The surface that this binder covers runs across several strands of its target, with a helix along one edge and loops around the rim. It mixes exposed hydrophobic side chains with patches of positive and negative charge. The target is endoribonuclease YbeY from the Parcubacteria group, and its partner is a 90-residue minibinder.

Target sequence: MVVRSLDRRLARYEKPLRRTAEGFFKFHHMSKEIEIYLVNSSQMRRLNFKYRGVDKPTDVLAVESLKFPGEEDFLGEVYLNPSFLKSKPYDIHYILVHGLLHLLGFTHQKKGDNMKMEKREKEVLKWLEHRY

Starting binder sequence: PDKTRAEAEAEARRLMADLLREQGVDADPDEAVRIIVGGVEGILTSEEPKERKLSRFGELDPKALFKTKREAKRLLMTAIFEEEAEAARR

Backbone model:
Amino acid sequence: MVVRSLDRRLARYEKPLRRTAEGFFKFHHMSKEIEIYLVNSSQMRRLNFKYRGVDKPTDVLAVESLKFPGEEDFLGEVYLNPSFLKSKPYDIHYILVHGLLHLLGFTHQKKGDNMKMEKREKEVLKWLEHRY
Amino acid sequence: PDKTRAEAEAEARRLMADLLREQGVDADPDEAVRIIVGGVEGILTSEEPKERKLSRFGELDPKALFKTKREAKRLLMTAIFEEEAEAARR
């Protein structure tokens, strides 16, 4: 697991977010490789344009693994922009869990499909708070 | 301390050269970085690597190639984005 800031001013988020990501995979009984990056709004705007064709910053960007040989255990990359959250009713931990659920393909379930990502996000975060 | 862009490029090249040598693959490390990682342009404006181009390195151990690719990409991305963040602070 990699948790890295691409702007030194964001390094303080690395340890708390590593704990949340480790808890996320423990909650799901998974062992996967993931790379999590903290970025500023300018960097996020560039990444969002690169991957989605949208020339605007956003709060989170999840980039799926291309599943090349040797990458079977690699889930992908999550980019997080803490400065975008100042006016939002959710924090950096919530949006990390949101990005990780997207990489798991949580919006596409078979029988008993649960399209309620918000419910799963709340379950994971509540479970992490209980463990604290 | 953080690497400059040139230092990150040199280290990415060195990591790839080490992989090629360890596995006995006779290829140009500069070309390998460009094709497998996308180089600096791949970090900033990247088109997805085409599967056809990657097949030229199909003799490399896939897990070792993946590990080297991820570390090289991370070095380049860190240096490029920190350079931009520093410039914006001026």

Most of the starting contacts come from the binder's fourth helix, with a few from its second helix and its loops. All structures and binding outcomes here are computer predictions, and none is measured. Mutations always refer to the binder.

## Design 1

What happens when L44A+R70G+F81S shrinks three side chains at once? The result is expected to be a far weaker binder than the start.

In the starting binder, Leu44 on the second helix rests against the target's Arg46. On the fourth helix, Arg70 forms salt bridges with target Glu35 and Glu77, while Phe81 nestles among target Leu6, Gln43, Arg46 and Leu47. The mutant cannot be placed reliably on the target. Lost packing, lost charge pairing and a helix-loosening glycine could all contribute.

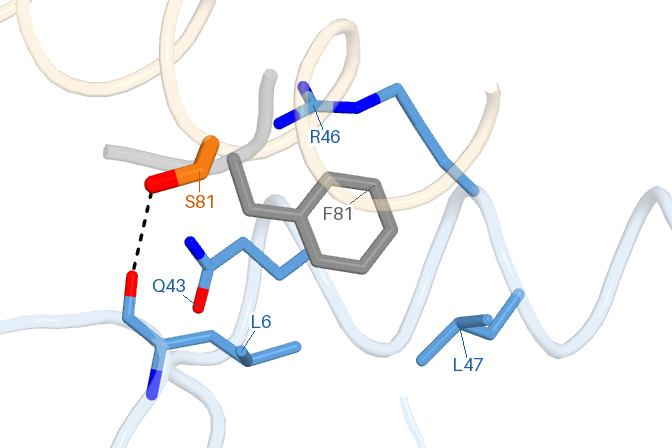
F81S beside target Leu6, Gln43, Arg46 and Leu47, with the old side chain in gray, the new one in orange and the target's residues in blue. Only one of the repeated predictions is pictured each time, with dashes for its possible hydrogen bonds; the text follows the consensus of the predictions, so the two can differ.

## Design 2

How does F81D fare as a single mutation? It comes out far behind the start in the prediction.

Aspartate puts a small, charged group where the binder's ring lay against target Leu6 and Leu47, and no dependable binding arrangement emerges. Stripping water from a charge is costly, so this site probably needs a nonpolar occupant.

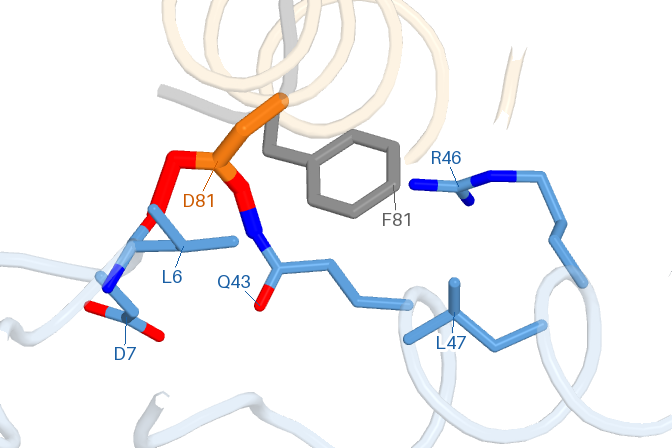
F81D with target Leu6, Asp7, Gln43, Arg46 and Leu47.

## Design 3

Where does R70Q+F81M+R89D land? The prediction puts it far behind the start.

All three positions lie on the binder's fourth helix. Methionine keeps position 81 hydrophobic, though without a ring. Glutamine removes the charge that paired with target Glu35 and Glu77, and Asp89 puts an acid where arginine paired with target Asp7. Where this variant would sit is uncertain, and the effects cannot be separated.

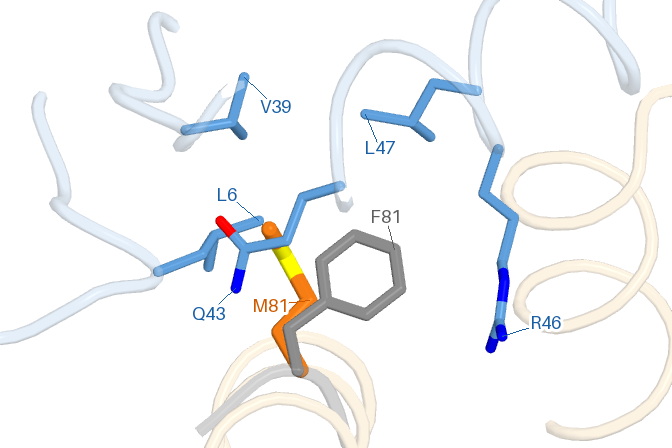
F81M, laid onto the earlier design's pose, with target Leu6, Val39, Gln43, Arg46 and Leu47.

## Design 4

What does E84W do by exchanging an acid for a large ring? A much weaker binder than the start is expected.

Glu84, on the binder's fourth helix, forms a salt bridge with target Arg46, whereas tryptophan only grazes target Ser42 and Gln43. Contacts around the binder's second helix also rearrange: some new ones form, but its backbone hydrogen bonds to target Lys50 disappear. Bulk appears to be a poor substitute for the charge pair.

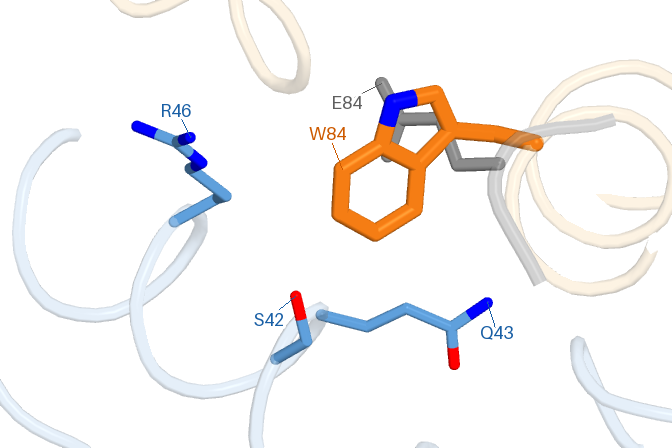
E84W with target Ser42, Gln43 and Arg46.

## Design 5

Does D2L change the picture? It comes out about level with the start in the prediction and is not kept.

Asp2, in a loop at the binder's N-terminus, makes a salt bridge with target Arg8, and leucine leans against the same arginine. Either packing replaces what the charge provided, or this contact matters little.

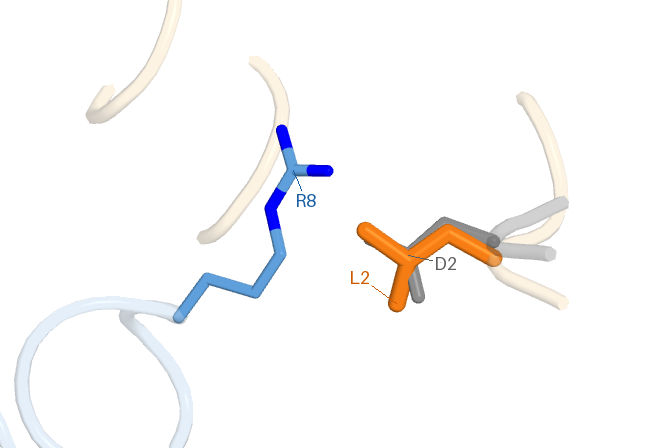
D2L with target Arg8.

## Design 6

What follows when M77V trades one hydrophobic residue for another? This design is expected to be a far weaker binder than the start.

From the binder's fourth helix, Met77 reaches target Leu6, Tyr37 and Tyr79. With valine, the complex has no trustworthy geometry. Valine is shorter, branches close to the backbone and suits helices less well, so hydrophobicity is probably not enough without the reach and shape to match.

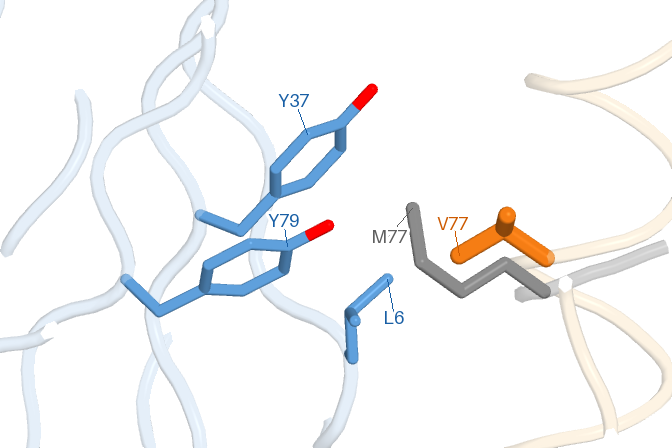
M77V, laid onto the earlier design's pose, with target Leu6, Tyr37 and Tyr79.

## Design 7

How does I43Q+E48P+K69Y compare with the start? It comes out ahead in the prediction, and all three mutations pass into the best design so far.

On the binder's second helix, Ile43 made a backbone hydrogen bond to target Lys50. Gln43 lies against target Leu47 and Lys50 and hydrogen-bonds to Tyr51 and Tyr79, whose hydroxyls suit an amide. In the following loop, Pro48 gives up the glutamate's contact with target Leu66 and just brushes Lys50. Tyr69, on the fourth helix, loses the lysine's salt bridge to target Glu71 and finds no lasting partner.

Elsewhere, binder Lys63 gains a salt bridge to target Asp73. The new contacts may outweigh the losses, but no single mutation can take the credit.

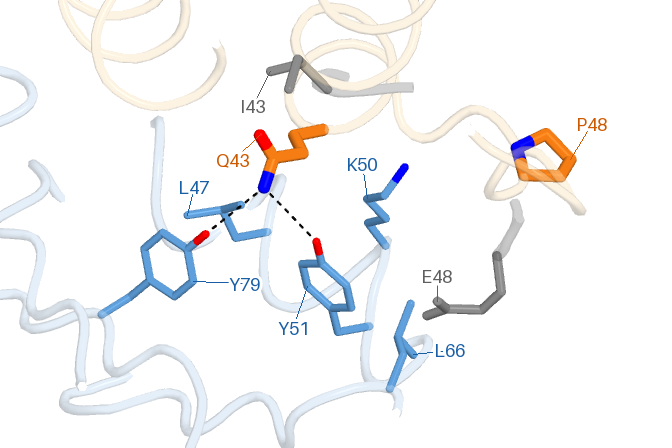
I43Q+E48P with target Leu47, Lys50, Tyr51, Leu66 and Tyr79.

## Design 8

What is the effect of reversing a charge with E84R? The variant falls far behind the best design so far in the prediction.

The binder's Glu84 both touches target Arg46 and pairs with its charge. Arginine would set two positive groups side by side, and the mutant finds no convincing position on the target. Together with E84W, this suggests that the acid itself matters.

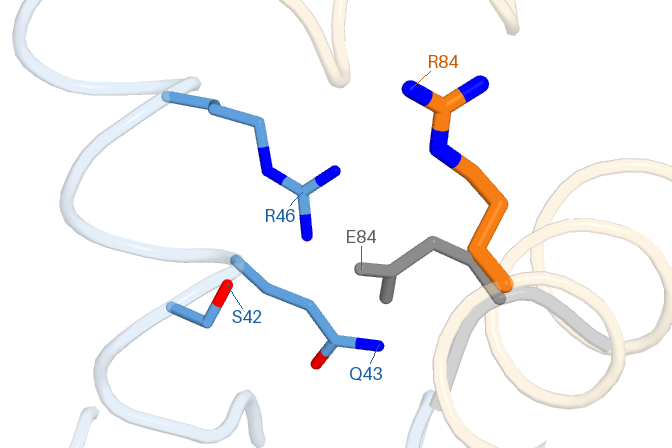
E84R, laid onto the earlier design's pose, with target Ser42, Gln43 and Arg46.

## Design 9

And if E82Q neutralizes a nearby acid? It is expected to give a stronger binder, and it joins the best design so far.

Glu82, on the binder's fourth helix, hydrogen-bonds to the backbone of target Leu6 and Arg8 but sits close to the negative Asp7. Glutamine keeps the Leu6 bond and also hydrogen-bonds to target Arg8 and the backbone of Ser5. Relief from repulsion, with hydrogen bonding preserved, plausibly explains the gain. It comes even though binder Gln43 and Met77 lose touch with target Tyr79.

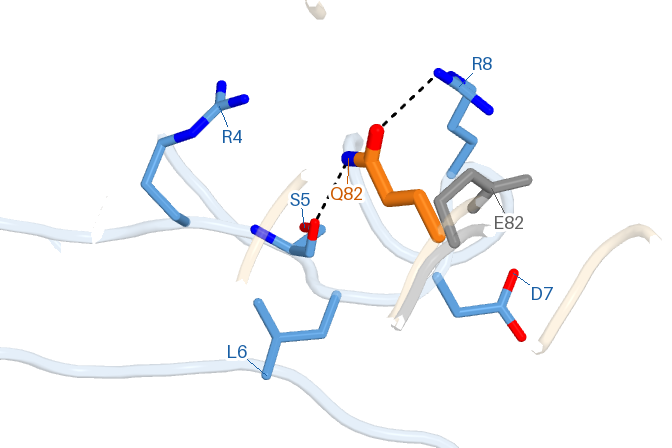
E82Q with target Arg4, Ser5, Leu6, Asp7 and Arg8.

## Design 10

What comes of replacing positive charges with rings in R70Y+K73F+R89Y? A far weaker binder than the best design so far is expected.

Binder Arg70 paired with target Glu35 and Glu77, Lys73 with target Glu77, and Arg89 with target Asp7. Now the binder shifts. Its Tyr70 touches target Leu66 and hydrogen-bonds to Glu77, its Phe73 meets target Lys50, and its Tyr89 lies along target Arg8 and Arg9. These contacts apparently cannot make up for the salt bridges.

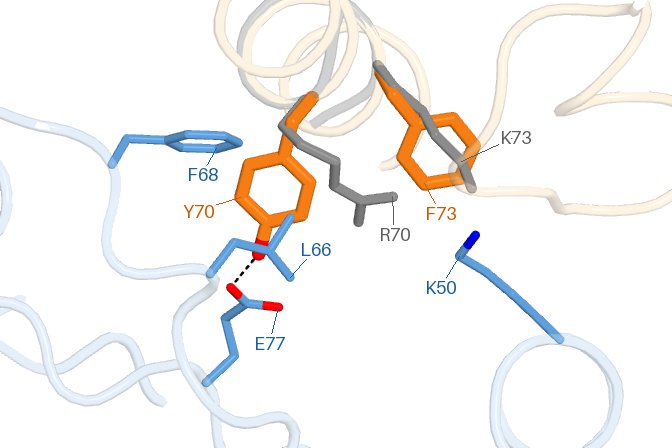
R70Y+K73F, with the old binder laid onto the new pose, beside target Lys50, Leu66, Phe68 and Glu77.

## Design 11

Which way does E47Y+F66Y+A85N move things? It ends up far behind the best design so far in the prediction.

Binder position 47, in a loop, has no stable contact before or after. On the fourth helix, Phe66 touches target Phe68, Glu71 and Phe74, and tyrosine loses the last of these. Asn85 exchanges the alanine's contact with target Asp7 for a hydrogen bond to Asn40. The salt bridge from binder Arg70 to target Glu77 also goes, as do backbone hydrogen bonds from binder Phe81 and Gln82, which hints at a wider loss of fit.

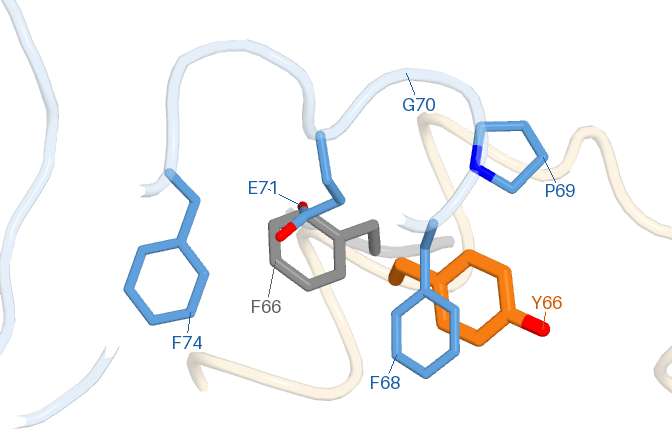
F66Y with target Phe68, Pro69, Gly70, Glu71 and Phe74.

## Design 12

How does the binder respond when Q43E+K63Q+E84Q redistributes its charges? It is expected to be much weaker than the best design so far.

Binder Glu43 keeps the hydrogen bond to target Tyr51, but loses Leu47 and brings a negative charge near target Glu77. Position 63, on the fourth helix, touches target Gly70 either way. Binder Gln84 hardly reaches target Arg46, so that salt bridge is gone. Both the new repulsion and the lost attraction are likely costs.

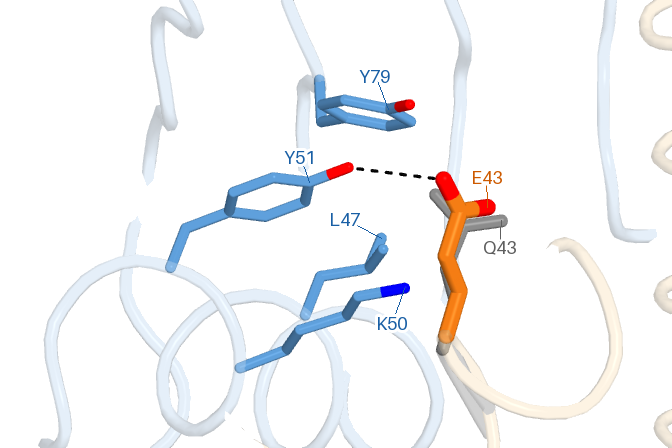
Q43E with target Leu47, Lys50, Tyr51 and Tyr79.

## Design 13

What about F66Y+F81I+Q82T, which alters no charges? In the prediction it comes out far behind the best design so far.

The mutations affect the binder's contact with the loop around target Phe74, its ring beside target Leu6 and Leu47, and its hydrogen bonds to target Ser5 and Arg8. The modelled complex is too uncertain to show new contacts. Isoleucine and threonine both branch near the backbone and may fit this helical stretch poorly, though neither is tested alone.

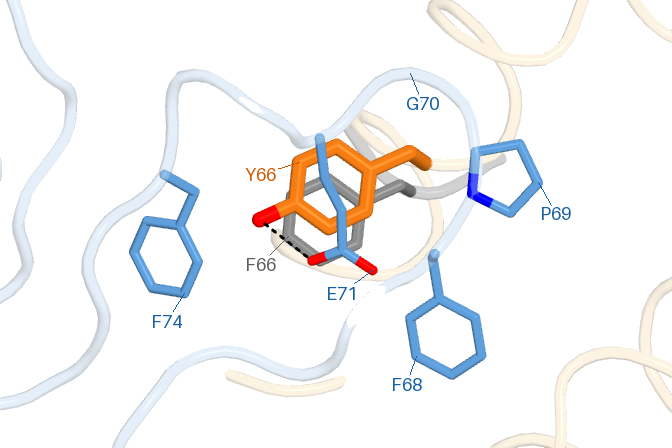
F66Y near target Phe68, Pro69, Gly70, Glu71 and Phe74.

## Design 14

How do the modest size changes of Q43N+K73M+R89K play out? The expected result is a far weaker binder than the best design so far.

The binder's shorter Asn43 still touches target Lys50 but no longer Leu47 or Tyr51. Met73 drops the salt bridge to target Glu77 without a consistent replacement. Lys89 loses the bridge to target Asp7 while staying near the positive Arg9. Each mutation removes a polar contact, so the cost may be shared.

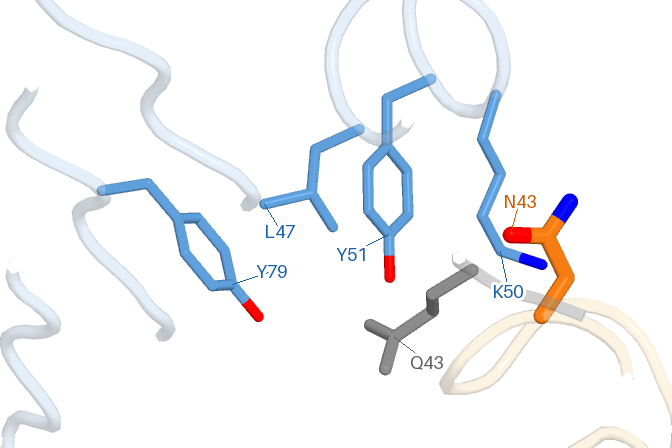
Q43N with target Leu47, Lys50, Tyr51 and Tyr79.

## Design 15

Where does Q43I+K73R+R74S stand? It comes out ahead in the prediction and becomes the best design so far, with all three mutations kept.

Binder position 43 returns to isoleucine, staying against target Leu47 and Lys50 but giving up the hydrogen bond to Tyr51. Binder Arg73 now bonds to that tyrosine while keeping the salt bridge to target Glu77, as its broad guanidinium group allows. Next to it, Ser74 trades the arginine's contact with target Val2 and salt bridge to Glu35 for hydrogen bonds to target Arg4 and Tyr37.

Binder Met77 also regains target Tyr79, and binder Thr78 meets target Leu6. The fourth helix may be seated more snugly, though the gain belongs to the combination.

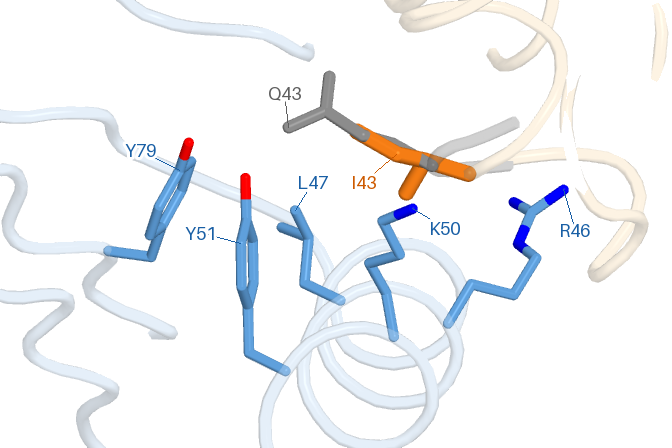
Q43I with target Arg46, Leu47, Lys50, Tyr51 and Tyr79.

## Design 16

What does R73M do on its own? It is expected to make a far weaker binder than the best design so far.

Methionine is long, but it can reproduce neither the arginine's salt bridge to target Glu77 nor its hydrogen bond to target Tyr51. No reliable placement is found. Since nothing else changes, these polar interactions are the likely reason.

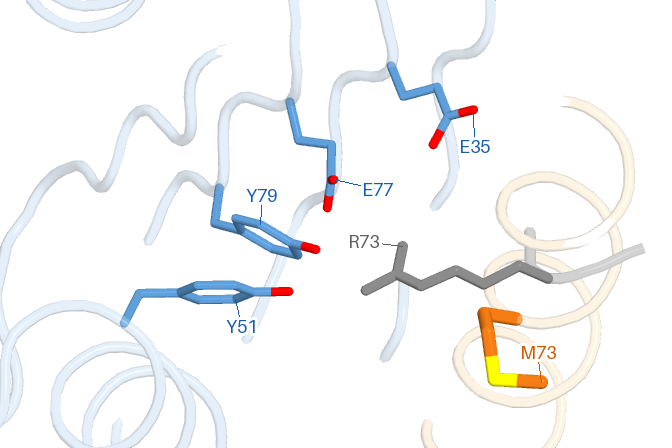
R73M, laid onto the earlier design's pose, with target Glu35, Tyr51, Glu77 and Tyr79.

## What the target asks of a binder

Design 15 is the best overall and is expected to be a far stronger binder than the start, from which it differs by E48P+K69Y+K73R+R74S+E82Q.

Final sequence: PDKTRAEAEAEARRLMADLLREQGVDADPDEAVRIIVGGVEGILTSEPPKERKLSRFGELDPKALFKTYREARSLLMTAIFQEEAEAARR

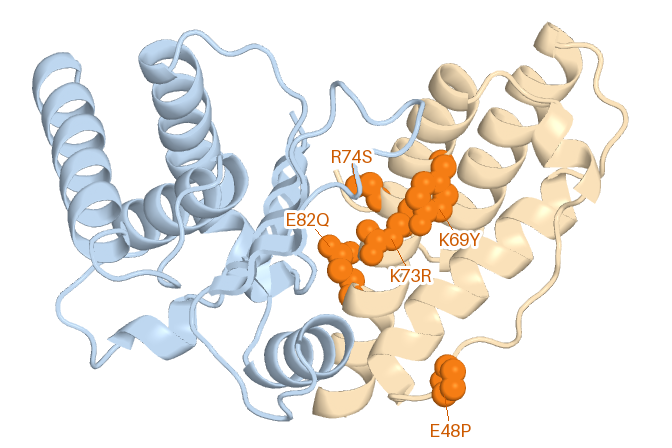
The whole final complex, with the target in pale blue, the binder in pale orange and the side chains that differ from the start as orange spheres.

The predictions favor an interface carried by the binder's fourth helix, with methionine at 77 and phenylalanine at 81 covering the hydrophobic surface around target Leu6. Matched charges flank this patch: arginine or lysine at 73 for target Glu77, and glutamate at 84 for target Arg46. Arginines at 70 and 89 and phenylalanine at 66 also seem worth keeping, although they are changed only in combinations.

At binder position 82, the predictions prefer a neutral glutamine to an acid beside target Asp7. Position 43 accommodates isoleucine or glutamine, both able to reach target Leu47, and a small polar serine suits 74 in the company of binder Arg73. They weigh against a short branched residue at 77, an acid at 81, and the loss of the charge pairs at 73 or 84.